An arginine on a helix of the target, a C_GCAxxG_C_C family protein, touches four residues of the starting 78-residue minibinder. Around it lie two more arginines and several nonpolar side chains. Nothing here is measured experimentally: structures and binding effects alike are computational predictions.

Target sequence: MRTNEAKNKARIYFGSGYNCAESVLLAIAEDVLKVKHDLIPKIATGFGGGISRQGCICGAVSGAIMGLGLKYGRSSPEELRARTYNRVEEFLRQFRGKHGSLICKELCGCDLSTIEGIRKFRDENVHAEKCTSFVSTAVKIFTILINEIPSEKNSTPIAYEENVRKQDREPKK

Starting binder: MSKEARKKVEENIEFLASLMKGKAKETFLYIAEREIDDLMFARFAAHVAKKVRKAKDKKEIRRLLKDALETVIALRAI

Predicted structure:
Amino acid sequence: MRTNEAKNKARIYFGSGYNCAESVLLAIAEDVLKVKHDLIPKIATGFGGGISRQGCICGAVSGAIMGLGLKYGRSSPEELRARTYNRVEEFLRQFRGKHGSLICKELCGCDLSTIEGIRKFRDENVHAEKCTSFVSTAVKIFTILINEIPSEKNSTPIAYEENVRKQDREPKK
Amino acid sequence: MSKEARKKVEENIEFLASLMKGKAKETFLYIAEREIDDLMFARFAAHVAKKVRKAKDKKEIRRLLKDALETVIALRAI
Repeated sequence: MRTNEAKNKARIYFGSGYNCAESVLLAIAEDVLKVKHDLIPKIATGFGGGISRQGCICGAVSGAIMGLGLKYGRSSPEELRARTYNRVEEFLRQFRGKHGSLICKELCGCDLSTIEGIRKFRDENVHAEKCTSFVSTAVKIFTILINEIPSEKNSTPIAYEENVRKQDREPKK
Repeated sequence: MSKEARKKVEENIEFLASLMKGKAKETFLYIAEREIDDLMFARFAAHVAKKVRKAKDKKEIRRLLKDALETVIALRAI
């Protein structure tokens, strides 16, 4: 499924009553990855409102990270994490670059853990005016990352990663 | 939520719904059925019920109920 179709599906789910995390994960799993499972979107439910309305990590971000886990995750400590972590790092970089934050409370400008914050969320139409964009962005970035090799875009090690590799190679092996 | 706390939430919902009509009542009850065990919903229902019981006239009651419905719709979207 192309990027535009997938983010349209996520917007439809979001408008139909799924929270931002559920909407992103459901679109990624069913419409991009073609995965159906009884746990989807159940595992995303608690991440709405920045983790149960506490204004922490944006639910759209959490939903996409769960989606990256579906494609690149591991089932045992014996498997490698790098392909997942590298893609999550790039996802976060692109999302933060687009919206200026990863944090629901900062992105929305509302404290969703309070009645006053819920009223502000309503009065400023944050669901439609902001959160829909976060949902769309999350699915868009996910789709780009799985269609491109994100490690190739970020294949040049950052200085501290190269320094760690040099230290690992020095006489101890 | 305790059984006693849930019963108090039910009482607040019934009270507020009794003052609503038509589509507003139907929407409120639909949301309440799904959100009754949500602690934020429970606190909000108690808060609004208290304000409605202290309201000075029917105009203030209508305002409080309209705000309440719009707020629980927003709450459910999060």

That arginine is Arg122, and it meets Asp67, Glu70, Thr71 and Ala74 on the binder's fourth helix. Every change below is made to the binder, on the current lead, which at first is the starting design.

## Variant 1

What happens on changing methionine 40 to lysine?

Prediction: The variant is predicted to bind worse and is set aside. Met40, on helix 3, rests against the target's Ser113 and Thr114; with lysine, the binder has no reliable placement. A charge may be unwelcome in this snug spot.

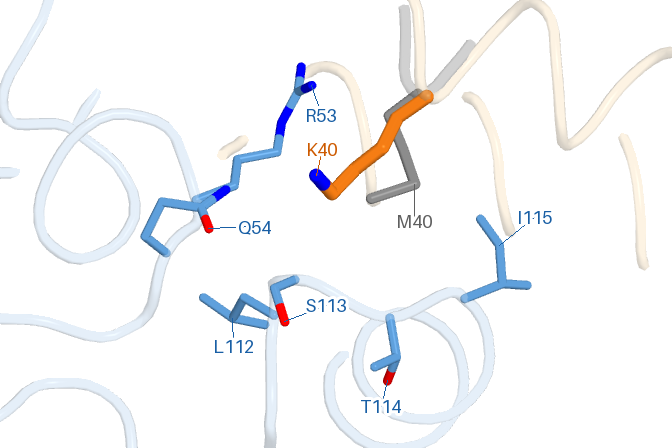
Methionine 40 (gray) to lysine (orange), with target residues including Ser113 and Thr114 in blue. Each close-up shows one of several predicted models, with close polar atoms joined by dashes; a bond that most other predictions lack is treated as absent in the text.

## Variant 2

How does the binder fare with glutamate 70 to arginine and alanine 77 to glutamine?

Prediction: It comes out ahead in the prediction and becomes the current lead. On helix 4, Arg70 still lies against the target's Arg122, despite their like charges, and adds a salt bridge to Asp123. Gln77 reaches the target's His127, which alanine only grazed. Either new contact could account for the gain.

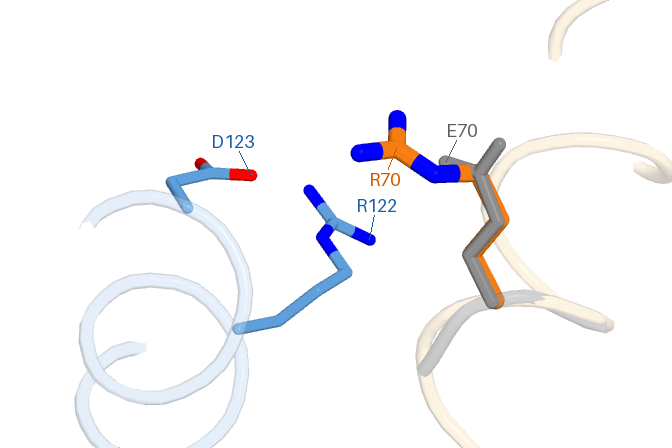
Glutamate 70 to arginine, beside the target's Arg122 and Asp123.

## Variant 3

What follows from isoleucine 13 to valine together with arginine 70 to glutamate?

Prediction: Predicted binding is about the same, and the current lead stays. Position 13, on helix 1, makes no lasting target contact either way. Glu70 keeps touching the target's Arg122 but gives up the bridge to Asp123. This suggests that the bridge is dispensable here and that Gln77 may have driven the earlier gain.

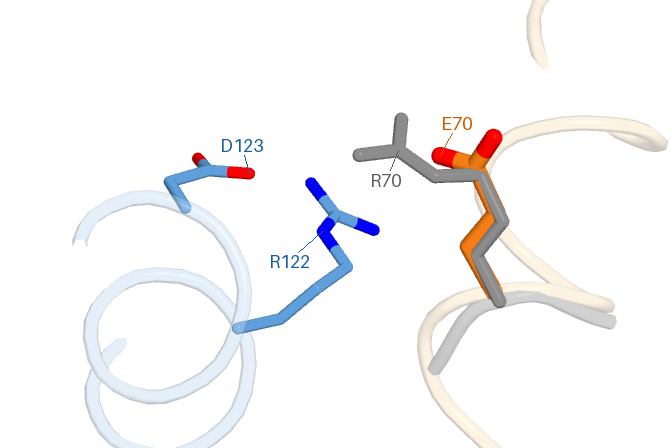
Arginine 70 to glutamate, with the target's Arg122 and Asp123.

## Variant 4

What is the effect of isoleucine 78 to aspartate?

Prediction: The predicted effect is strongly negative, so Ile78 stays. This last residue of the binder nestles against the target's Arg53, Leu112 and Phe121, whereas aspartate yields no dependable model of the complex. A short, charged side chain probably cannot replace that largely nonpolar packing.

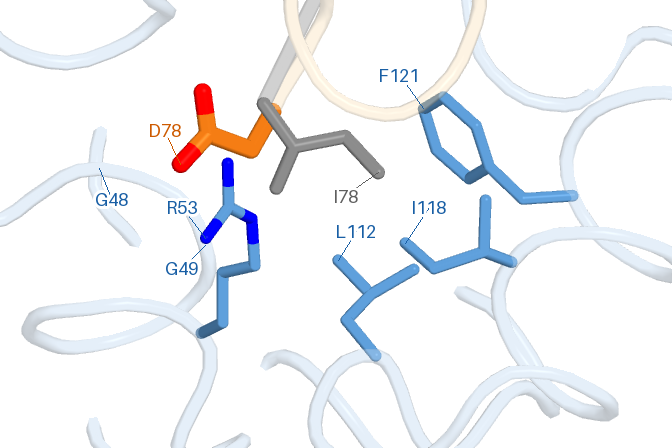
Isoleucine 78 to aspartate, among target residues including Arg53, Leu112 and Phe121.

## Variant 5

What about aspartate 38 to glycine with glutamine 77 to tyrosine?

Prediction: The pair underperforms badly in silico and is dropped. In the current lead, the loop residue Asp38 forms a salt bridge with the target's Arg53, and Gln77 leans on the target's His127. The variant cannot be placed with confidence. Loss of the bridge, a floppier loop or tyrosine's bulk could each be responsible.

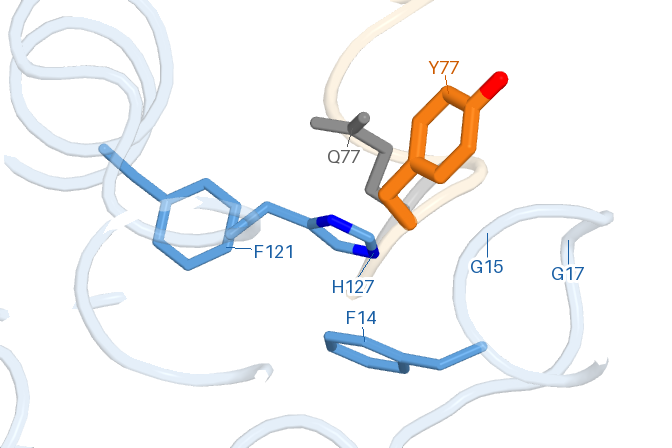
Glutamine 77 to tyrosine, near target residues including Phe121 and His127.

## Variant 6

How do glutamate 14 to lysine and valine 48 to tyrosine affect binding?

Prediction: This variant is predicted to bind better, and both changes carry forward. Position 14, on helix 1, has no steady partner on the target before or after. Val48, on helix 3, has none either, but the longer tyrosine brushes the target's Ile115 and Arg119.

Nearby packing shifts too: the binder's Thr71 gains the target's Arg119, Ile78 replaces Leu75 against the target's Ile118, and Phe44 eases off the target's Ile115. Tyrosine's reach is a plausible cause, though the two changes are not separated.

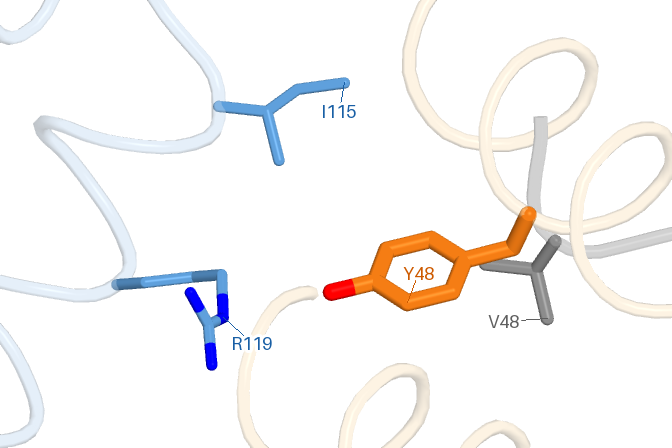
Valine 48 to tyrosine, with the target's Ile115 and Arg119.

## Variant 7

Where do methionine 40 to valine and tyrosine 48 to leucine leave the binder?

Prediction: It comes out far behind in the prediction, and neither change is kept. In the current lead, Met40 spans the target's Arg53, Ser113, Thr114, Ile115 and Ile118; valine merely skims Arg53, Ile115 and Ile118. Leu48 loses touch with the target, and neighbouring contacts rearrange. Both replacements are shorter, so lost reach at either position may matter.

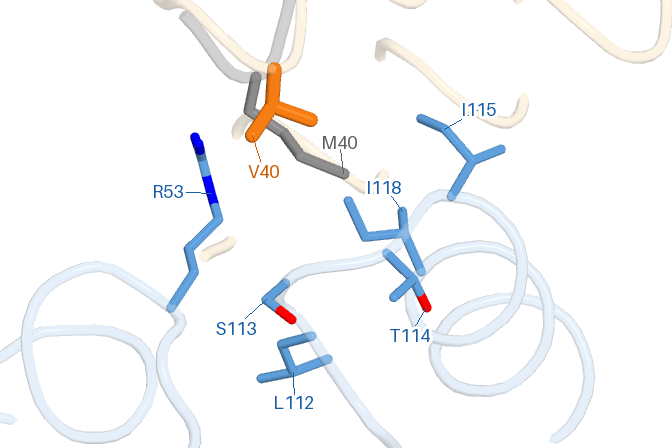
Methionine 40 to valine, facing target residues including Arg53, Ile115 and Ile118.

## Variant 8

What does aspartate 67 to glutamate do?

Prediction: The variant is predicted to bind much worse, so Asp67 remains. From helix 4, aspartate forms salt bridges with the target's Arg119 and Arg122, plus a backbone hydrogen bond with Arg122. Glutamate holds only Arg119. The binder's Thr71 also loses its hydrogen bond to Arg122, and Ile78 its contact with the target's Ile118. With charge unchanged, the extra carbon seems to upset a precise geometry.

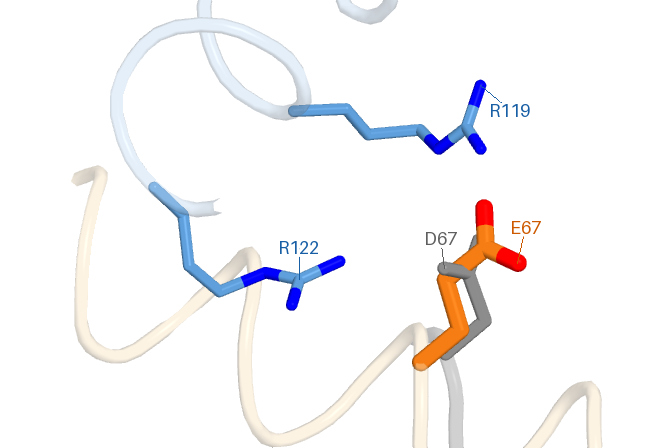
Aspartate 67 to glutamate, with the target's Arg119 and Arg122.

## Variant 9

What results from arginine 70 to glutamate plus glutamine 77 to asparagine?

Prediction: The predicted effect is negative, and the current lead stands. Glu70 trades a salt bridge with the target's Asp123 for one with Arg122, while Asn77 still meets the target's His127. Since Glu70 was tolerated in variant 3, suspicion falls on the shorter asparagine, but the contacts show no clear cause.

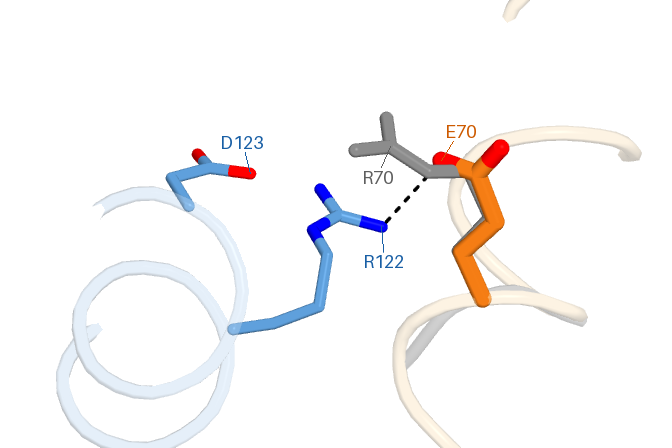
Arginine 70 to glutamate, next to the target's Arg122 and Asp123.

## Variant 10

How does methionine 40 to valine fare alone?

Prediction: It underperforms by a wide margin in silico, and Met40 is retained. Methionine's broad contact shrinks to a light touch on the target's Arg53, although the binder's Phe44 regains the target's Ile115. Valine alone thus suffices for a large loss, probably because it is too short to cover this surface.

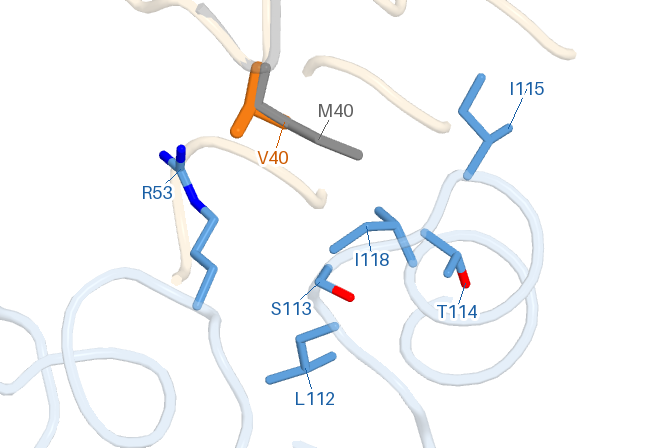
Methionine 40 to valine, with target residues including Arg53, Ser113 and Thr114.

## Variant 11

What comes of phenylalanine 44 to isoleucine?

Prediction: The variant outperforms the current lead in silico and replaces it. On helix 3, Phe44 only grazes the target's Ile115, whereas isoleucine settles against it. The branched side chain appears to fit better, even though the binder's Met40 loses its packing with Ile115, and Thr71 with the target's Arg119.

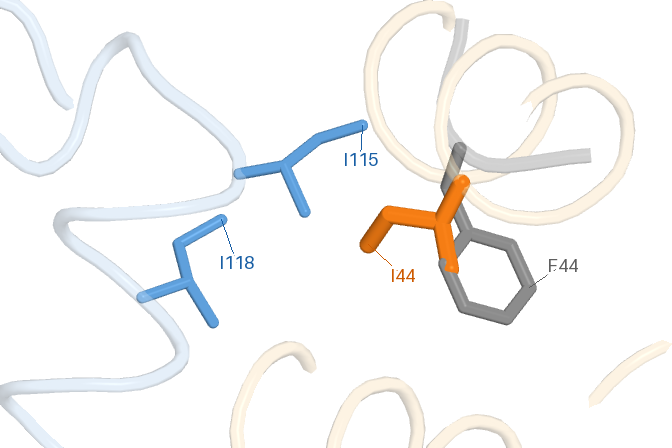
Phenylalanine 44 to isoleucine, beside the target's Ile115 and Ile118.

## Variant 12

What happens with histidine 47 to methionine and aspartate 57 to serine?

Prediction: The variant comes out roughly level in the prediction and is not adopted. At position 47, on helix 3, either side chain rests on the target's Ile115, while loop position 57 makes no regular target contact. Methionine seems to offer much the same packing as histidine.

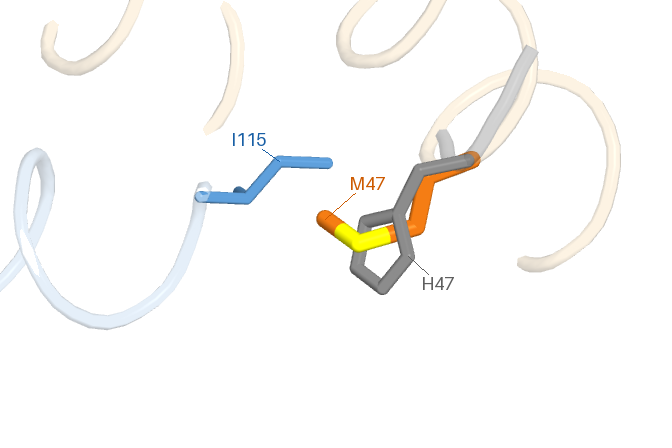
Histidine 47 to methionine, with the target's Ile115.

## Variant 13

How does the binder respond to isoleucine 78 to glutamate?

Prediction: It is predicted to bind far worse, so the change is discarded. Glutamate gains a salt bridge to the target's Arg53 and a hydrogen bond to the backbone of Gly49. It still touches the target's Phe121 but loses Leu112 and Ile118. As with aspartate, a charged group appears a poor substitute for nonpolar packing here.

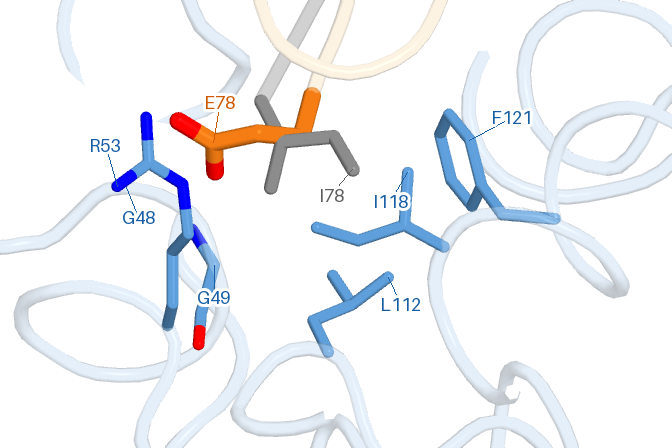
Isoleucine 78 to glutamate, among target residues including Gly49, Arg53 and Phe121.

## Variant 14

What is the effect of histidine 47 to phenylalanine with alanine 74 to phenylalanine?

Prediction: The pair comes out behind in the prediction and is left out. Position 47 still meets the target's Ile115, and position 74, on helix 4, its Arg122. The binder's Ile78 even adds a backbone hydrogen bond with the target's Arg53. The contacts do not explain the loss, though crowding by either ring is possible.

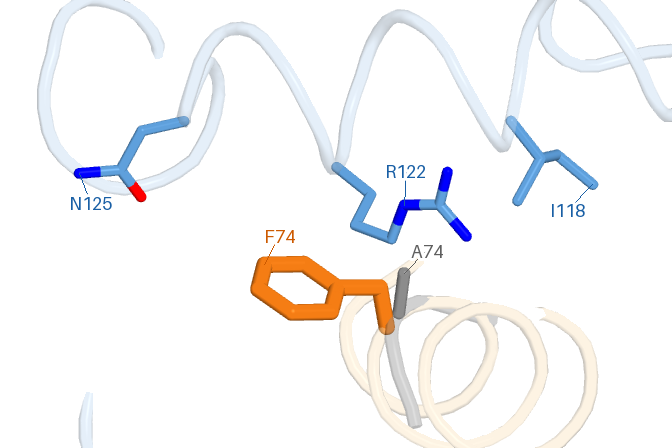
Alanine 74 to phenylalanine, with the target's Ile118, Arg122 and Asn125.

## Variant 15

What do arginine 43 to glycine and arginine 70 to asparagine do together?

Prediction: Their predicted effect is negative, and neither is kept. Arg43 lightly touches the target's Ser113 and Ile115; glycine brushes only Ile115. Asn70 stays against the target's Arg122 but lacks the bridge to Asp123. That bridge seemed dispensable in variant 3, so glycine loosening helix 3 is plausible, but unproven.

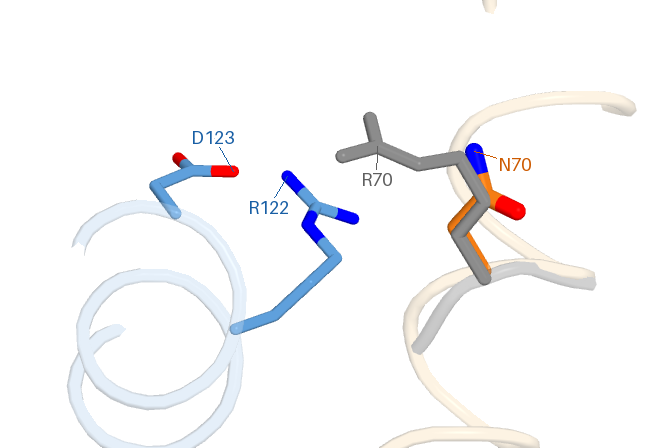
Arginine 70 to asparagine, near the target's Arg122 and Asp123.

## What the predictions favor

The best design overall is variant 11, predicted to bind far better than the start, with a confidently modelled interface. It carries glutamate 14 to lysine, phenylalanine 44 to isoleucine, valine 48 to tyrosine, glutamate 70 to arginine and alanine 77 to glutamine.

Final binder: MSKEARKKVEENIKFLASLMKGKAKETFLYIAEREIDDLMFARIAAHYAKKVRKAKDKKEIRRLLKDALRTVIALRQI

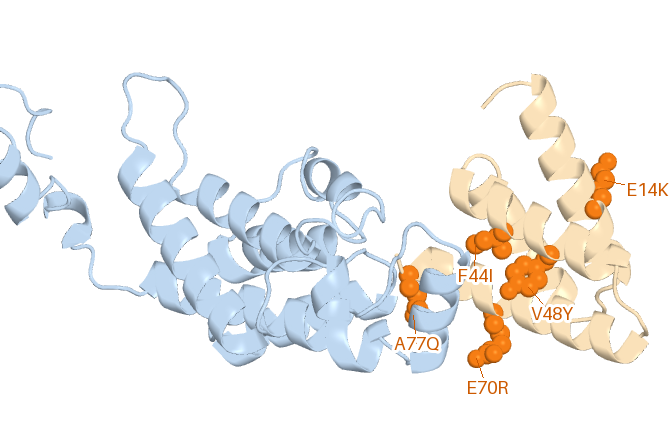
The final complex, with the target in pale blue, the binder in pale orange and side chains that differ from the start as orange spheres.

The predictions favor three binder anchors: a long, uncharged Met40 across the target's Ser113, Thr114 and Ile118; a nonpolar Ile78 against its Arg53, Leu112, Ile118 and Phe121; and a short, acidic Asp67 pairing with its Arg119 and Arg122. They also prefer isoleucine to phenylalanine at position 44, facing the target's Ile115.

Support is less direct for the binder's Asp38, which pairs with the target's Arg53, for Gln77 against the target's His127, and for Tyr48, which hydrogen-bonds to the target's Arg119 in the final model. Positions 47 and 70 appear to allow some variety.

The predictions argue against lysine or valine at 40, an acid at 78 and a longer acid at 67. On this target, they favor side chains of the right length and shape over a matching charge alone.